# Reading a phosphoesterase interface, side chain by side chain

The target is a phosphoesterase from a Dehalococcoidia bacterium, possibly one domain of a larger protein.

Target sequence: MARIVVISDTHARSLERLPQELLKELAEADWVVHCGDYTSIAVLSELRHLSRRFIGVYGNIDPREIREELPDKTVFEVEGRRIGVTHPAWGGPPFGIEEEIAKEFERVDIILFGHTHDACYKTIAGVVFLNPGQAYPSFKNPASLGIVTIGQEGMDVEIRSFE

Our 92-residue helical minibinder starts as: LKRLIERILMILLSPRLDEADERLQDRVVREAAGGGGQQQDQQQIQQQEQQLQQNPNSPGGRRYNRDQRAINRIRRAMRAIIRFLKRLLAAL

The site spans the target's Arg13, Glu16 and Arg17, the loop from Pro137 to Pro142, and Phe162 and Glu163 at the chain's end. All structures and effects here are computed, with nothing measured. Every replacement is in the binder, and each variant is compared with the baseline, the best design so far. The starting design has no reliably predicted position on the target.

## 1. Would you expect Q42N to destabilise the complex?

No, predicted stability stays about the same. Asparagine shortens this helix 3 side chain while keeping its amide. Neither version settles into a dependable pose, so there are no contacts to compare, and the baseline stands.

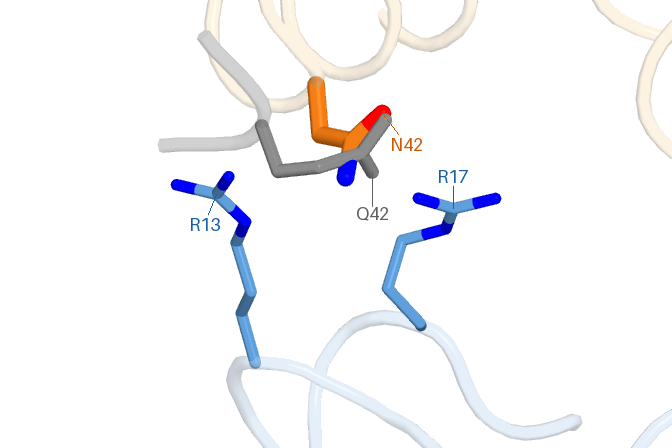
Q42N beside target Arg13 and Arg17, with the old side chain gray, the new one orange and target residues blue. Each close-up shows one of several predicted models, with close polar atoms joined by dashes; the text counts only contacts that most of the models share.

## 2. Are P15D, R75T and R79T tolerated without loss of affinity?

No, predicted affinity falls. Helix 2 trades a proline for an acid, and helix 4 swaps two long, positive arginines for short threonines. With the pose still uncertain, contacts cannot explain the decline. All three are dropped.

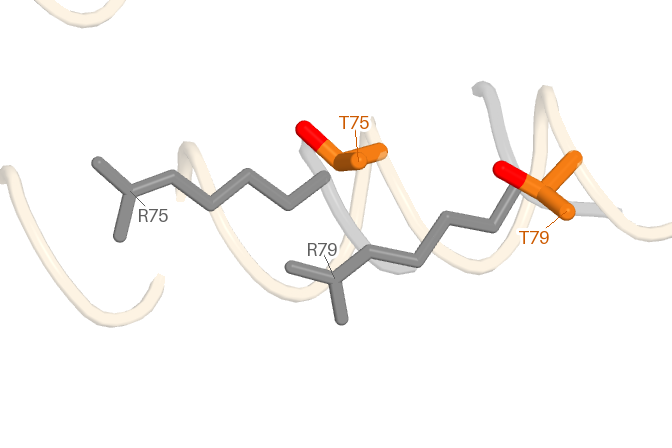
R75T and R79T, with the old binder laid onto the new pose and no target residue close enough to draw.

## 3. Would D21E disrupt binding?

No, it enhances predicted binding, and a credible pose appears. Glu21 in helix 2 rests against target Ser138 and Phe139 and hydrogen bonds to the Phe139 backbone. The charge is unchanged, so the extra reach of one methylene probably matters. D21E joins the baseline.

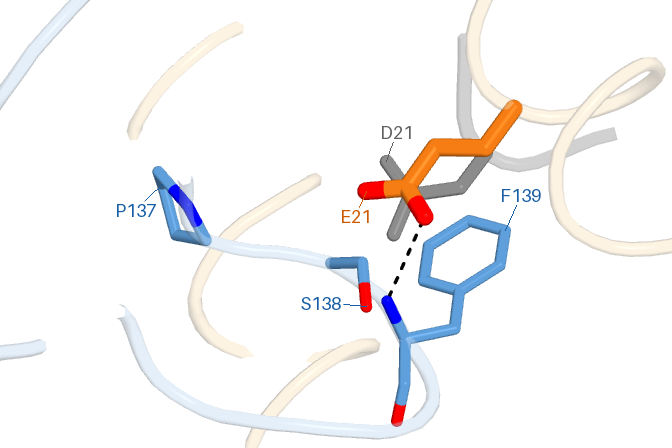
D21E with target Pro137, Ser138 and Phe139.

## 4. Would E22K make the binder better?

Probably not; it looks far worse. Glu22 in helix 2 only grazes target Arg13, yet with lysine there the pose becomes unreliable. Placing a positive charge near that arginine may cause repulsion. Glu22 stays.

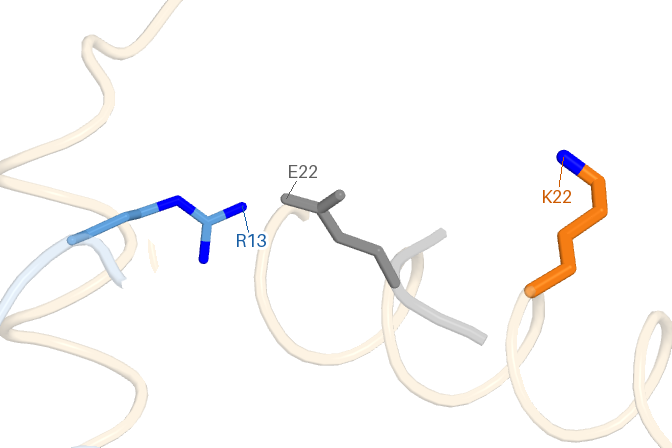
E22K near target Arg13, with the variant laid onto the earlier design's pose.

## 5. Would you expect Q42E, M78W and R79T to destabilise the complex?

Yes, the model suggests it is greatly destabilised. In the baseline, Gln42 lies against target Arg13 and Met78 against target Phe139. Binder Arg79 contacts target Asn141 and Pro142 and hydrogen bonds to the backbone of Ser138 and Asn141.

The variant has no dependable pose. Tryptophan may crowd position 78, or threonine may be too short at 79, but the effects cannot be separated. None is kept.

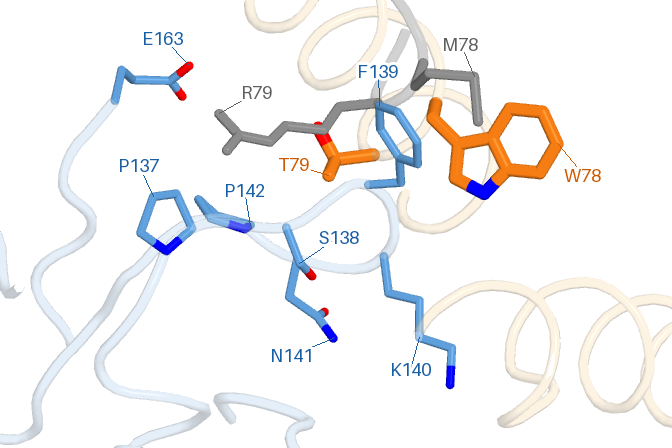
M78W and R79T beside the target's Pro137–Pro142 loop and Glu163.

## 6. Are Q53Y and R79W tolerated without loss of affinity?

Yes, and predicted affinity even improves greatly. Gln53 in helix 3 had no consistent partner, whereas Tyr53 leans on target Glu16. Trp79 retains arginine's contacts and adds target Pro137, Glu163 and a hydrogen bond to the Phe139 backbone.

A broad ring that can also donate a hydrogen bond plausibly suits this proline-flanked loop, though Tyr53 may share the credit. Both enter the baseline.

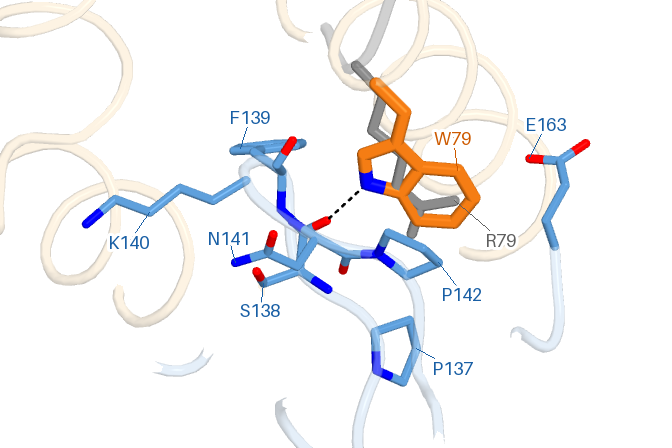
R79W with the target's Pro137–Pro142 loop and Glu163.

## 7. Would L13F disrupt binding?

No, predicted binding looks undisturbed. Phe13 in helix 1 touches target Lys140 as leucine did, but loses its backbone hydrogen bond. Binder Ser14 and Leu17 also let go of that lysine, while binder Lys86 gains a salt bridge with target Asp118. These changes may offset each other, and Leu13 stays.

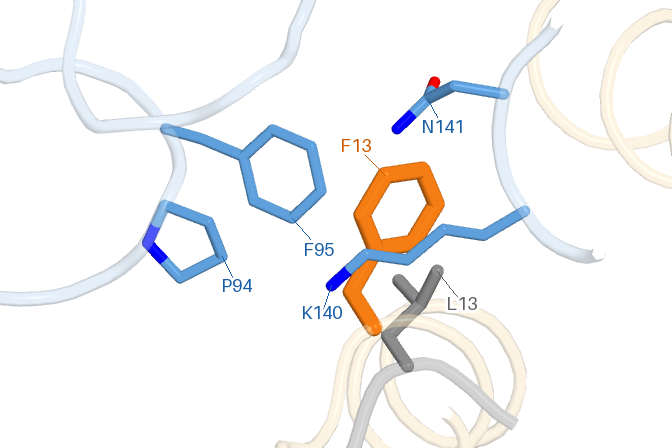
L13F with target Pro94, Phe95, Lys140 and Asn141.

## 8. Would Q50E make the binder better?

Probably, yes. Gln50 in helix 3 hydrogen bonded to target Glu16. Glu50 instead forms a salt bridge with target Arg17, which binder Tyr53 now contacts too. An acid of nearly the same shape seems better matched to this arginine-bearing patch. Q50E is carried forward.

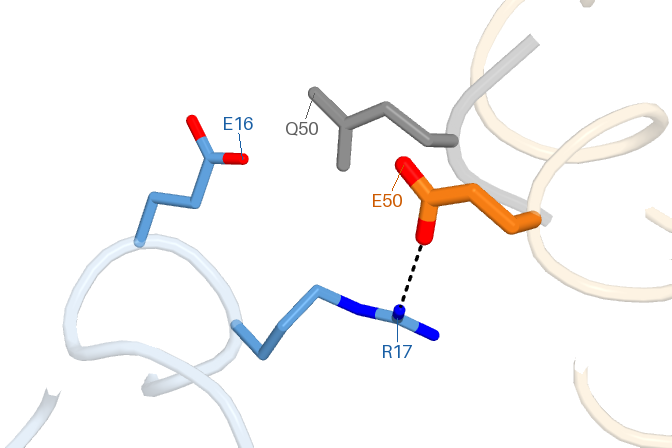
Q50E with target Glu16 and Arg17.

## 9. Would you expect M10A to destabilise the complex?

No, computed stability hardly moves. Neither methionine nor alanine at this helix 1 position holds a lasting contact with the target, which probably explains the indifference. The baseline is unchanged.

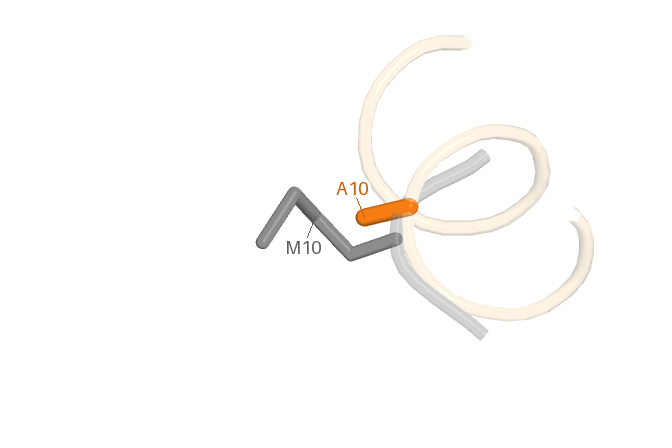
M10A, with no target residue close enough to draw.

## 10. Are Y53F and Y64D tolerated without loss of affinity?

No, predicted affinity drops sharply. Phe53 still meets target Arg17, and position 64 in helix 4 has no regular target partner before or after. However, binder Glu50 loses its salt bridge, and binder Leu17 leaves target Lys140.

The missing hydroxyl at 53 could matter, or the new charge at 64 could unsettle the binder. Both tyrosines stay.

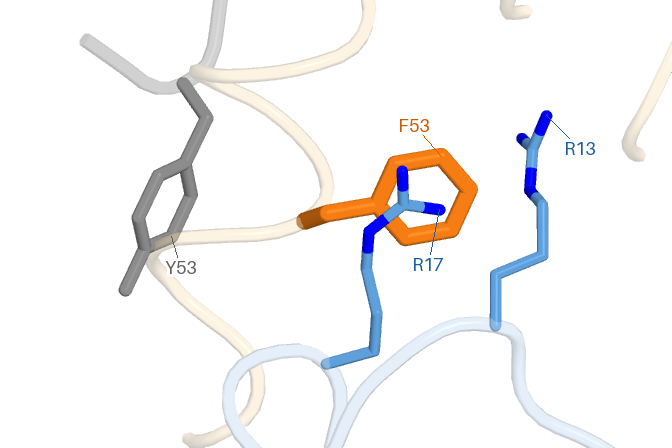
Y53F near target Arg13 and Arg17, with the old binder laid onto the new pose.

## 11. Would R75Y disrupt binding?

Yes, binding is predicted to weaken. Tyrosine touches the same target residues as arginine, namely Pro137, Ser138 and Phe139, and binder Tyr53 even gains a hydrogen bond to the target's Glu16 backbone. The contacts don't explain the loss, though arginine's charge or flexibility may be useful here. Arg75 remains.

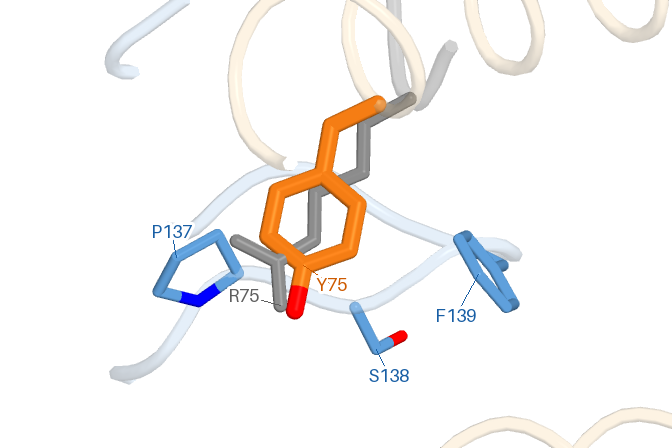
R75Y with target Pro137, Ser138 and Phe139.

## 12. Would L12Y, S14Y and E49F make the binder better?

Probably not; it looks much worse. Tyr12 loses leucine's faint contact with target Lys140, and Tyr14 lies against that lysine without serine's backbone hydrogen bond. Phe49 rests on target Arg17, which glutamate only brushed.

The pose shifts, separating binder Leu13 from target Lys140 and binder Leu17 from target Phe139. Together, the three rings may be too bulky for the earlier fit. All are discarded.

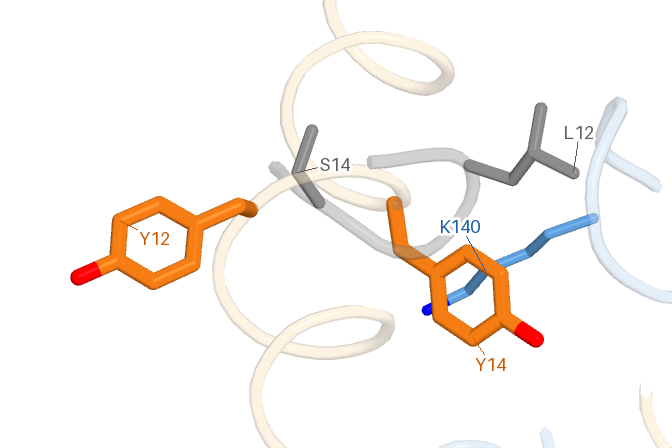
L12Y and S14Y near target Lys140, with the old binder laid onto the new pose.

## 13. Would you expect P15A and I82A to destabilise the complex?

Yes, the modelled complex is less stable. Ile82 in helix 4 lay against target Lys140 and Pro15 skimmed it, but neither alanine holds on. Binder Leu13 and Ser14 also lose their backbone hydrogen bonds to it.

New contacts, including another Ser14 bond to Lys140 and one from binder Arg7 to the target's Pro94 backbone, apparently fail to compensate for a looser fit around the lysine. Neither replacement is kept.

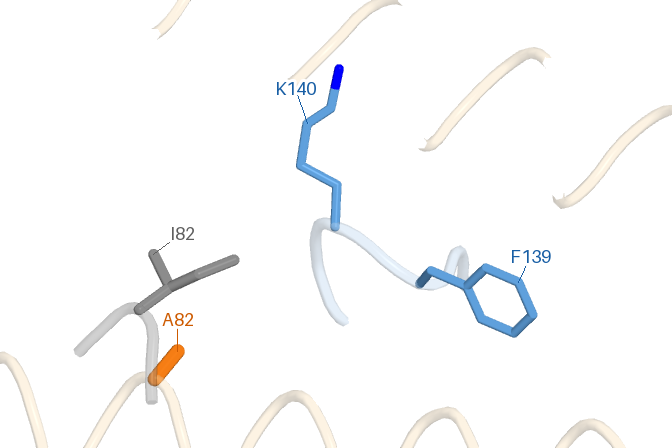
I82A with target Phe139 and Lys140.

## 14. Are M10A, A20F and D67L tolerated without loss of affinity?

Yes, and predicted affinity even rises. Phe20 in helix 2 reaches target Phe139, which alanine did not, while positions 10 and 67 still lack stable target contacts. Binder Gln46 switches from resting on target Arg13 to a backbone hydrogen bond with it.

The new aromatic contact is a tempting explanation, since M10A alone changed little, but D67L may also contribute. All three join the baseline.

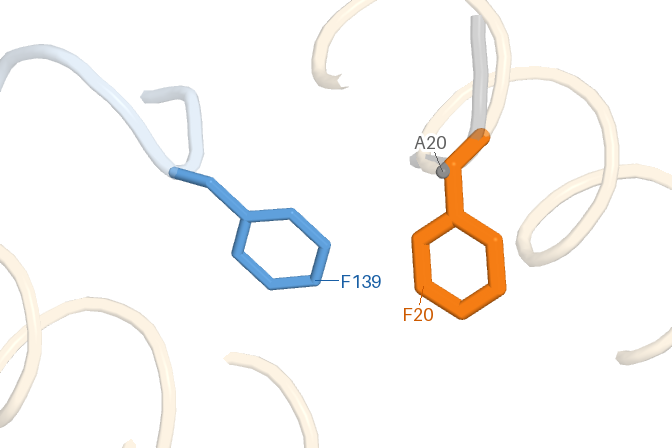
A20F with target Phe139.

## 15. Would D18K disrupt binding?

Yes, predicted binding suffers. Asp18 in helix 2 formed a salt bridge with target Lys140, whereas Lys18 merely brushes target Tyr136. Binder Leu13, Ser14 and Leu17 also lose contacts with Lys140, and binder Glu50 ends up near the like-charged target Glu16. Reversing the charge probably loosens the whole cluster around the lysine. Asp18 stays.

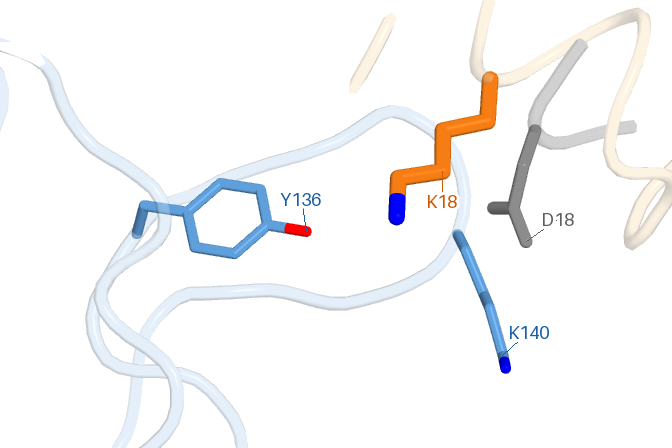
D18K with target Tyr136 and Lys140.

## 16. Would D18E, E21H and R75L make the binder better?

Probably not; it looks far worse. In the baseline, Asp18 pairs with target Lys140, Glu21 bonds to the target's Phe139 backbone, and Arg75 lies along target Pro137 to Phe139. With all three changed, no trustworthy pose remains. No single replacement can be blamed, and none is kept.

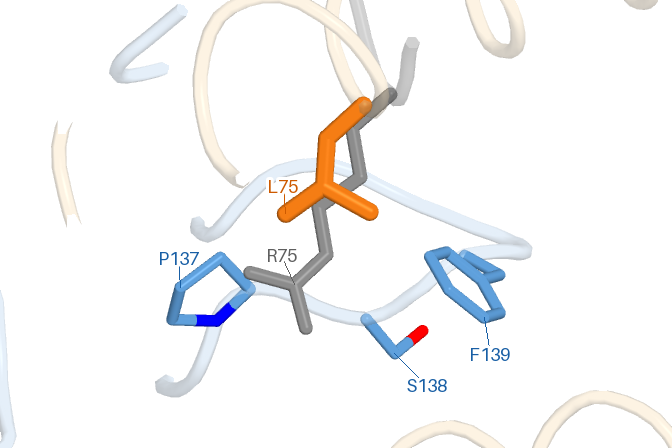
R75L with target Pro137, Ser138 and Phe139.

## What this target wants from a binder

The best design is variant 14, carrying M10A, A20F, D21E, Q50E, Q53Y, D67L and R79W. It is predicted to bind far better than the start, with a confidently modelled interface.

Final sequence: LKRLIERILAILLSPRLDEFEERLQDRVVREAAGGGGQQQDQQQIQQQEEQLYQNPNSPGGRRYNRLQRAINRIRRAMWAIIRFLKRLLAAL

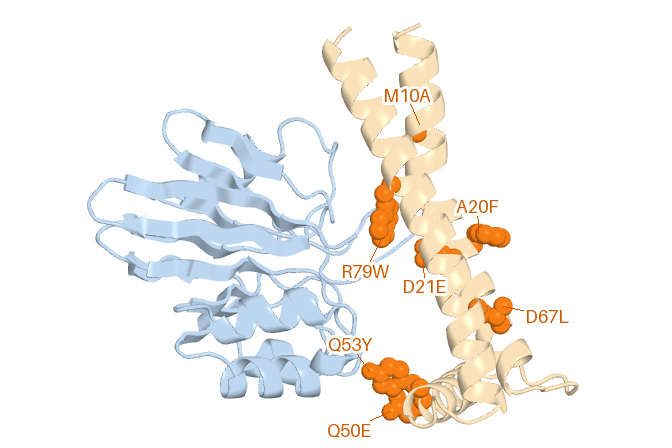
The final complex, with the target pale blue, the binder pale orange and side chains that differ from the start as orange spheres.

The predictions favor a largely hydrophobic enclosure for target Phe139, built from binder Leu17, Phe20, Leu24, Ile71, Ile74 and Met78. Along the same target loop, they favor glutamate's reach at binder position 21, arginine at 75 and a broad, hydrogen-bonding tryptophan at 79.

The target's charged residues appear to want opposite charges. Its Lys140 pairs with binder Asp18, supported by nonpolar Leu13, Leu17 and Ile82 and by backbone hydrogen bonds from Leu13 and Ser14. Target Arg13 and Arg17 form salt bridges with binder Glu49 and Glu50, with Gln46 and the ring of Tyr53 alongside. Target Glu163 pairs with binder Arg83.

The clearest things to avoid in the binder are lysine at 18 or 22 and tyrosine at 75. Combined replacements also caution, less specifically, against threonine at 79, losing the tyrosines at 53 and 64 together, and crowding or trimming the side chains around target Lys140.